# Reading a nanobody interface with PemK

A phenylalanine near the end of the bacterial growth inhibitor PemK offers its ring to a binder, with nonpolar strand residues and a helix arginine nearby. The binder here is a nanobody. All structures and changes in binding are computational predictions, unconfirmed by measurement.

Target sequence: MVKPVAGEIVVIPFPRTDSGKRRPALVIADLPGEDLILCQITSRAHSDAFSVPLTSSDFERGQLPQPGFIRPQRLFSVEQHVILHSVGKVTTEKFDEVFKRVRELFVD

Starting nanobody: QLQLVESGGGLVQAGGSMRLSCAASGTGYPAYMGWHRQAPGKQRELVAKIVLTAPDYDDSVKGRFTISRDNTKNTVYLQMNSLKVEDTAVYYCAAVEVSDIKKIYWGQGTQVTVSS

Predicted structure:
């Protein structure tokens, strides 16, 4: 299997008790070995200063069933085998916007 | 929880080179690793950092210093070339985990002294 790269949107299982749903996430960084850093994607708008809209025009390839929001402040790591599949890749412009906001979280 | 162990400081002649290392141990992924320095009587200042995969440098060290990272060991390196007397300072390693971006972990510092 090909390891996802930065800018890809992947689907992961969400084994928490209240939903059992699968959720999309943006790959922020592919680390050596099996590790990846992901950024949460949600369908709900939030009033925080960091969330980034994700629309159909933001895809270089693929798509999501509905528009969403990328949440740079909601980072997490997974091993590659946790990923169910890829659904697309965002444009370089959208990725750079998100990456900049991720980096801003660590200014201090 | 992270603990940071710095090494590599010491005395070097101006124009020389030195490499600092900082190993992070504990739980969590240190998404930010970087170096700050503090000269006597001055405020601590950022020297270089890596956030995820992207390095960034203070203008005073661009072209002379290189930050790099070994993610398999959670170790950051600072290669310092063409050293100047004004680079003399205590160098501190800093790290921030993805799971708690408000908590900064600091090393104890390592002295770098550049003689003319």

Numbering runs sequentially along each chain rather than following an antibody scheme. Each variant is made from, and compared with, the parent sequence, meaning the best design so far.

## V51A and L52R

In the binder's CDR2, V51 rests against target R103 and F106, and L52 against target I37 and F99. Say we engineer in V51A and L52R: gain, loss, or no real change in binding?

A large predicted loss, with no reliable pose. A charge among nonpolar residues or a smaller side chain at 51 could be responsible.

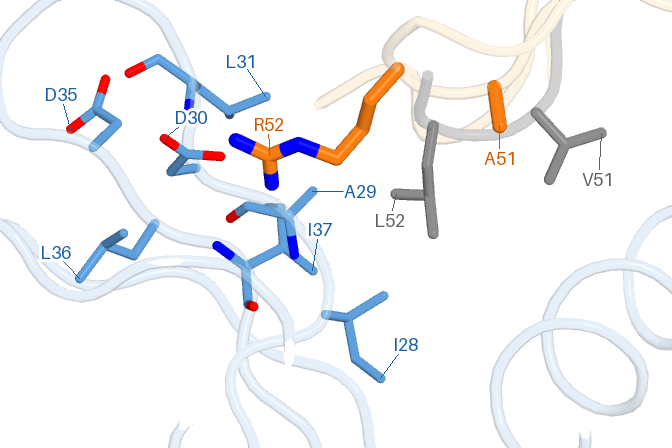
L52R and V51A overlaid on the parent pose near target L31 and I37, with old side chains gray, new ones orange and target residues blue. In every panel, a dashed line is a polar contact in that particular model; the text counts only contacts that most of the models share.

## A31V

Binder A31, in CDR1, touches target F106. True or false: A31V would cost some binding.

False; predicted binding improves, and A31V joins the parent sequence. Valine still meets F106, while binder L52 gains target I28 and binder V98 gains target F76. The extra methyl groups may seat the nanobody more snugly.

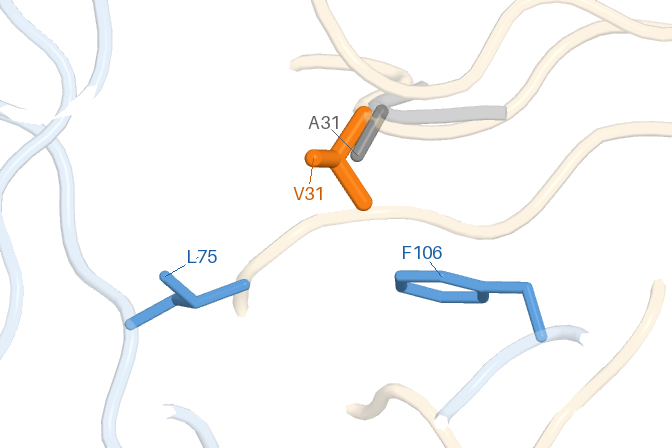
A31V with target L75 and F106.

## L52Q

Binder L52 now lies against target I28, I37 and F99. Claim: the L52Q variant and the parent sequence bind about equally. True or false?

False; modelled binding is far worse, and the binder's placement is uncertain. Glutamine is similar in size to leucine, so its polar amide probably suits this greasy patch poorly.

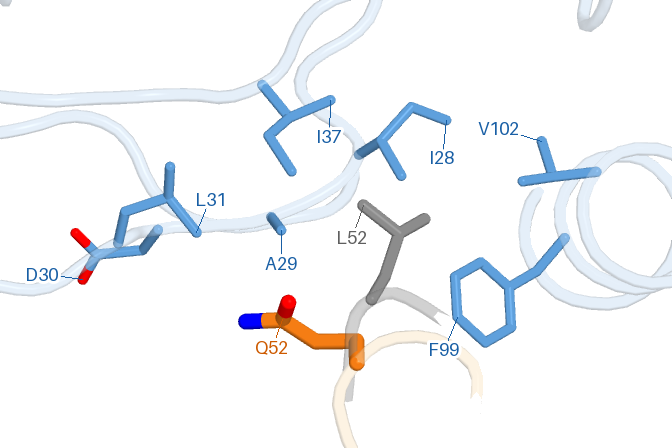
L52Q with target I28, I37 and F99.

## Y29F

Binder Y29, in CDR1, covers target L31 and I37. Is Y29F a replacement we would regret ordering?

Not really; predicted binding is about unchanged, though the parent sequence keeps tyrosine. Phenylalanine holds both contacts, while binder L52 loses target I37. The hydroxyl appears dispensable.

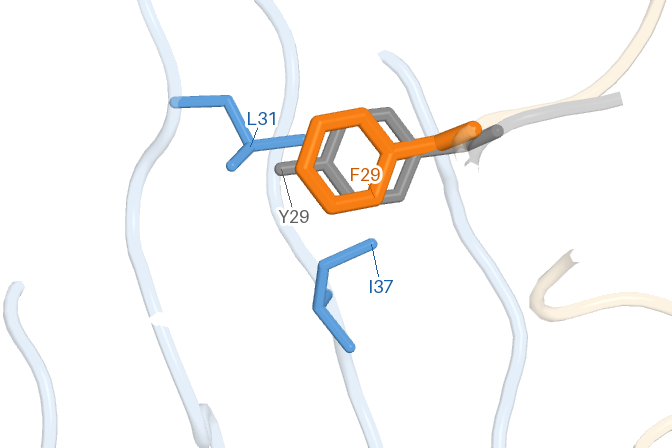
Y29F with target L31 and I37.

## V96D

Binder V96, in CDR3, sits against target F106. Suppose we introduce V96D: does binding rise, fall or hold?

It falls steeply in the prediction, and no dependable pose emerges. Burying a carboxylate beside the ring would likely strip away its water without supplying a partner.

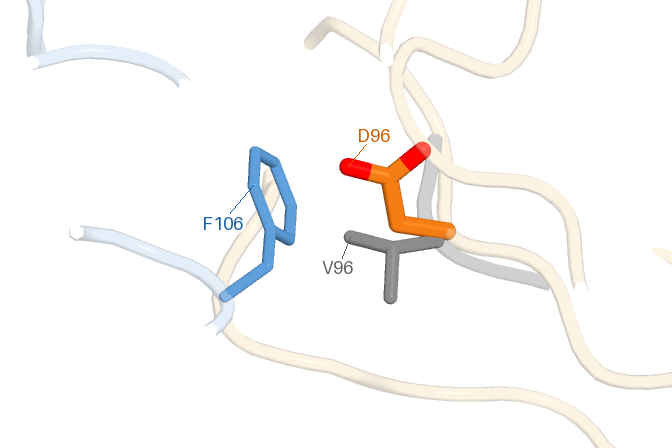
V96D with target F106.

## K49V

Binder K49, in CDR2, only grazes target F106 and V107. True or false: K49V would weaken binding.

True, by prediction. Valine brushes only V107; binder V31 gains target I37, and binder A54 loses target R103. Lysine's reach or charge may matter, but these small shifts do not clearly explain the loss.

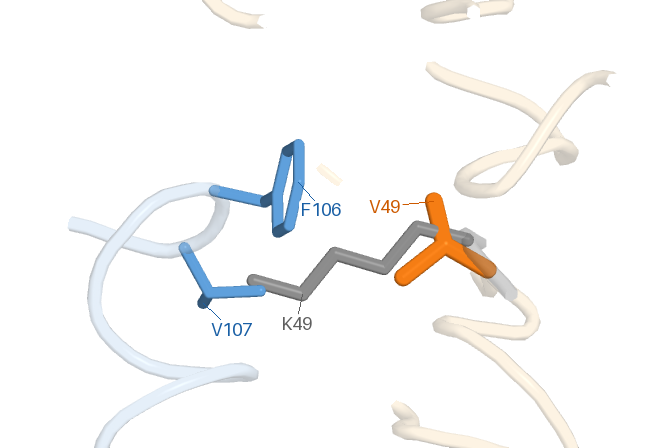
K49V with target F106 and V107.

## K49G and V51P

Binder K49 skims target F106 and V107, while binder V51 presses on target R103 and F106. Claim: combining K49G and V51P leaves binding about equal. True or false?

False; computed binding is far worse, with no trustworthy pose. Glycine loosens a backbone and proline constrains it, so either could distort CDR2.

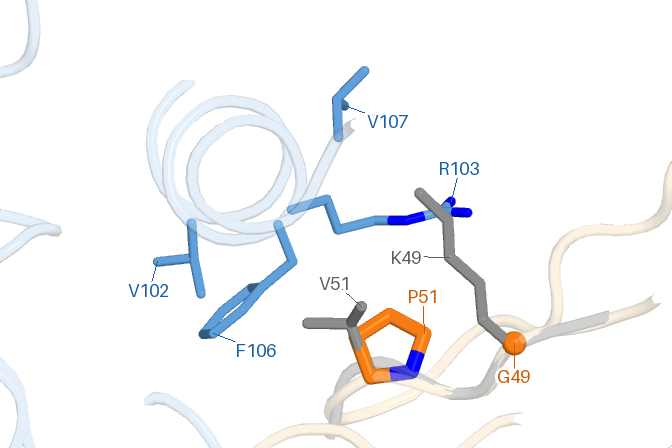
V51P and K49G overlaid on the parent pose near target R103, F106 and V107.

## Y32W

Binder Y32, in CDR1, leans on target F106. Would we regret ordering Y32W?

Probably; expected binding is much worse, and the complex cannot be modelled with confidence. The broader indole may not fit where tyrosine does.

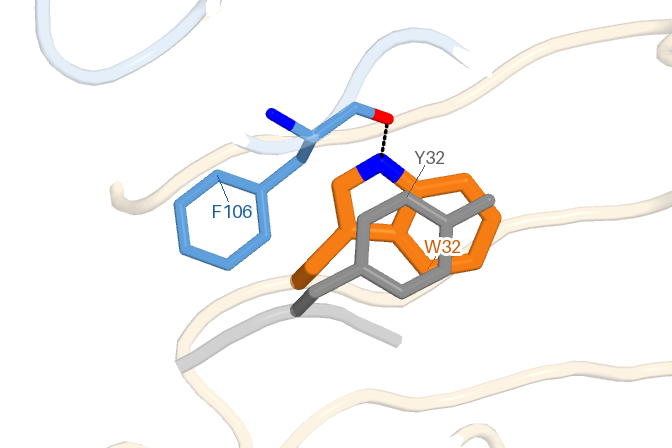
Y32W with target F106.

## D56N and V98E

Binder D56, in CDR2, forms a salt bridge with target R103, and binder V98, in CDR3, contacts target L75 and F76. Say we make D56N and V98E: gain, loss, or no real change?

A large predicted loss, leaving the pose unresolved. Asparagine removes the charge that pairs with arginine, and glutamate brings charge to a nonpolar surface. Either or both may be at fault.

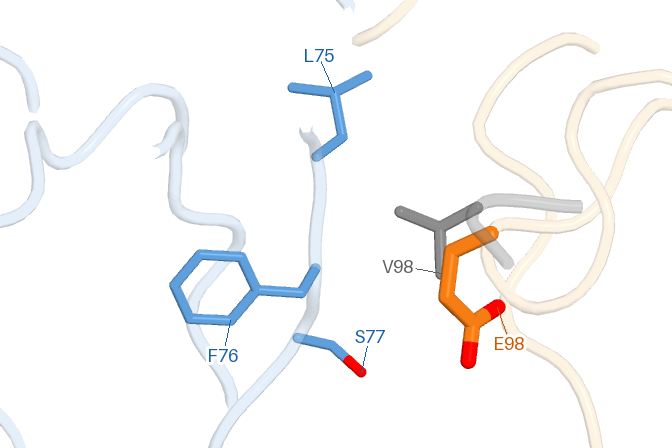
V98E overlaid on the parent pose near target L75, F76 and S77.

## D56T and V98M

The parent sequence still pairs D56 with target R103 and sets V98 against target L75 and F76. True or false: D56T with V98M would cost some binding.

True; modelled binding drops, and the nanobody sits differently. T56 lightly touches target E79, while M98 meets target I28, F99 and F106. The missing salt bridge and the longer side chain are both plausible causes.

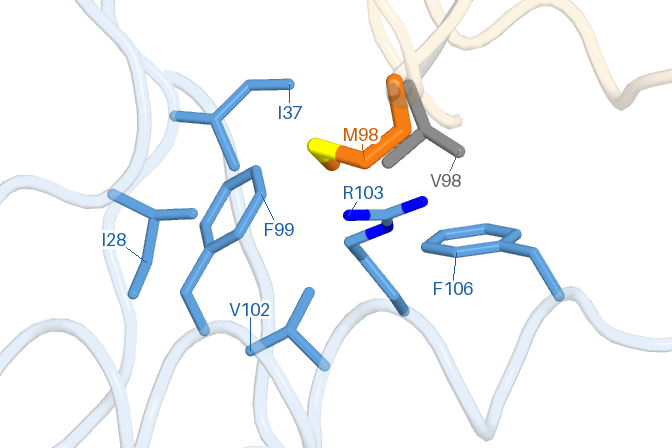
V98M near target I28, F99 and F106, with the parent binder overlaid on the variant's pose.

## I104R

Binder I104, in CDR3, has no consistent contact with the target. Claim: the I104R variant binds about as well as the parent sequence. True or false?

False; it is predicted to bind far better, and I104R is carried forward. Arginine forms a hydrogen bond to the backbone of target V107 and a salt bridge with D108, the target's last residue. D108 also gains a hydrogen bond from binder Y32, a salt bridge with binder K49 and packing from binder L46. The long, positive side chain seems to hold the acidic tail where other residues can reach it.

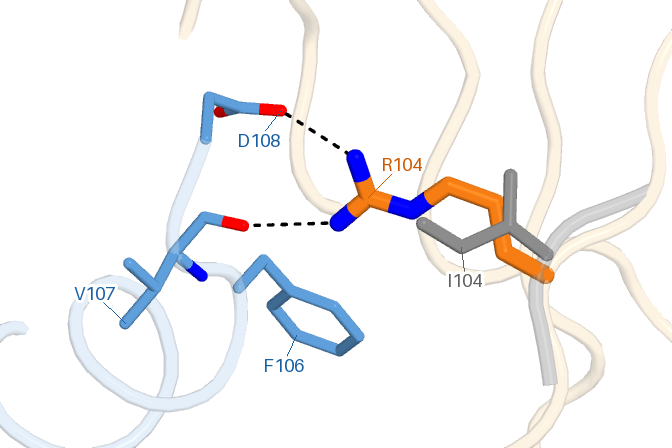
I104R with target F106, V107 and D108.

## V98I

In the new parent sequence, V98 nestles against target I37, L75 and F76. Is V98I an order we would regret?

Probably; predicted binding worsens. Isoleucine keeps those partners and binder L52 regains target I28, but the binder's framework H36 loses its hydrogen bond to target D108. Even slight extra bulk may shift the fit.

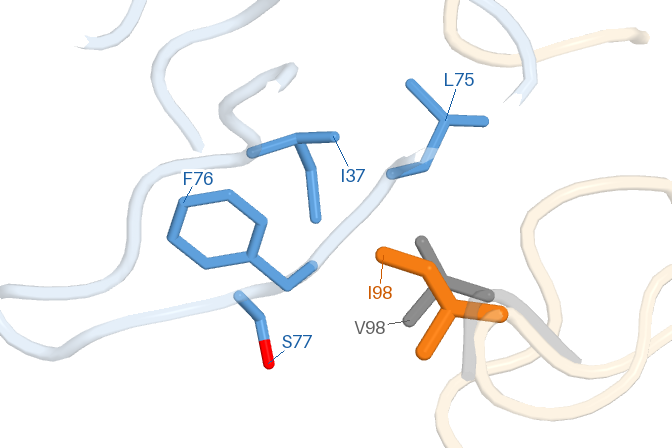
V98I with target I37, L75 and F76.

## A54L

Binder A54, in CDR2, touches F99 and R103 on the target helix. Say we build A54L: is binding gained, lost or unchanged?

Some is lost in the model. Leucine keeps both contacts and its backbone hydrogen-bonds to R103, while binder L52 adds target I28 and V102. These added contacts do not explain the decline.

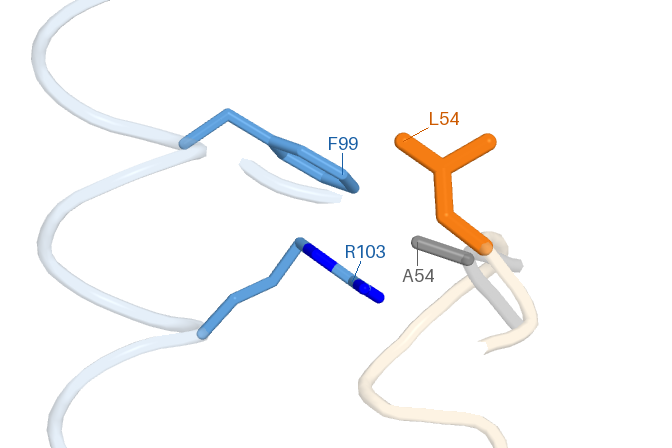
A54L with target F99 and R103.

## V98Y

Binder V98 faces target I37, L75 and F76. True or false: V98Y would give up some binding.

True, and the predicted loss is large. Tyrosine retains those neighbours and adds packing and a hydrogen bond with target S77. However, binder H36 loses its bond to target D108, and binder I101 leaves target Q73. The ring may be too bulky to let the rest of the interface settle.

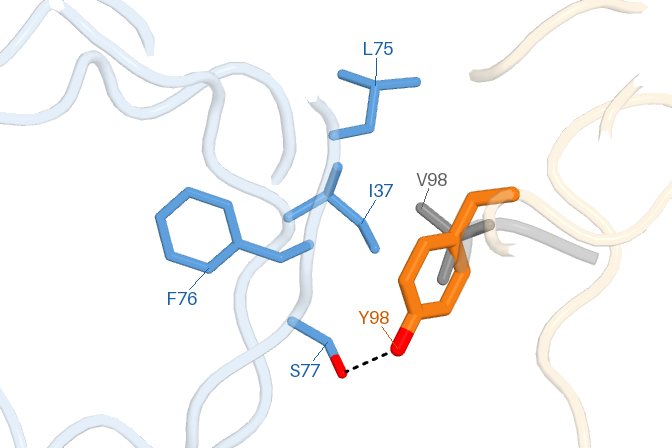
V98Y with target I37, L75, F76 and S77.

## K49Y

Binder K49 now hydrogen-bonds to the backbone of target F106 and forms a salt bridge with target D108. Claim: K49Y makes little difference to binding. True or false?

False; computed binding is worse. Tyrosine hydrogen-bonds to target R103 and rests on target V107. New hydrogen bonds also join the binder's A54 backbone to R103, and binder R104 to the F106 backbone. Yet D108 loses the lysine along with binder Y32, H36 and L46, suggesting that the positive charge helps organize this network.

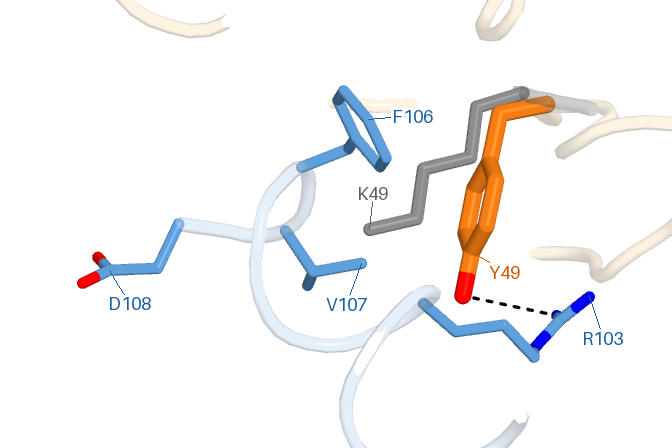
K49Y with target R103, F106, V107 and D108.

## V96S

Binder V96 still borders target F106. Would V96S be a regrettable order?

Not really; expected binding is about the same, and the parent sequence keeps valine. Serine also touches F106, though binder I101 loses target Q73. Since a small polar residue is tolerated, the trouble with aspartate was probably its charge.

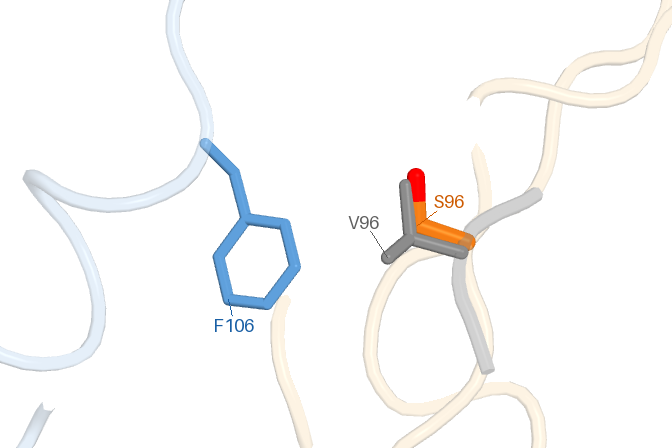
V96S with target F106.

## E97P and I101L

In the binder's CDR3, E97 makes no lasting target contact, while I101 touches target Q73, L105 and F106. Say we engineer in E97P and I101L: gain, loss, or no real change?

A predicted gain, and both replacements are kept. P97 likewise has no regular partner, while L101 lies against target L75 and F106. Proline may steady the loop, or leucine may fit better; the variant cannot separate the two.

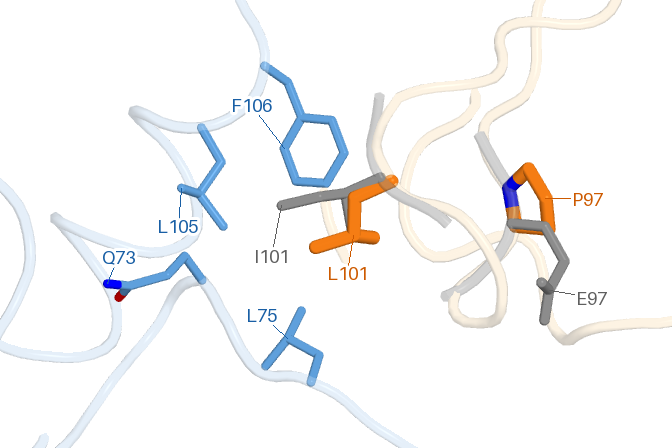
I101L and E97P with target Q73, L75, L105 and F106.

## The resulting design

The best design overall carries A31V, E97P, I101L and I104R. It is predicted to bind far better than the start, with a confidently modelled interface.

Final nanobody: QLQLVESGGGLVQAGGSMRLSCAASGTGYPVYMGWHRQAPGKQRELVAKIVLTAPDYDDSVKGRFTISRDNTKNTVYLQMNSLKVEDTAVYYCAAVPVSDLKKRYWGQGTQVTVSS

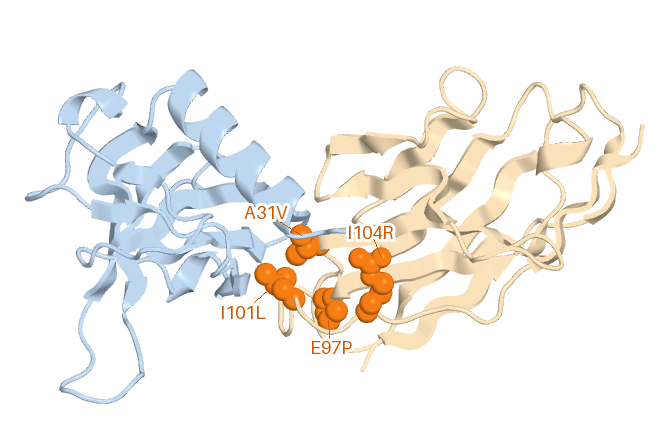
The final complex, with the target pale blue, the binder pale orange and side chains that differ from the start as orange spheres.

## What PemK wants from a binder

The predictions favor close, largely nonpolar packing around target F106, supplied by binder V31, Y32, V51, V96 and L101. Position 31 prefers valine to alanine, and 96 also accepts serine. On the neighbouring nonpolar surface, they favor binder leucine at 52, alanine at 54 and valine at 98, with tyrosine or phenylalanine at 29. Binder P97 and L101 are supported only as a pair.

They also favor matched charges. Binder R104 and K49, helped by Y32 and H36, hold target D108. Binder D56 pairs with target R103, although no variant tests it alone.

The modelled losses argue against glutamine at binder position 52, a negative charge at 96, removing the lysine at 49, and extra bulk at 32, 54 or 98, even where the larger side chain adds contacts.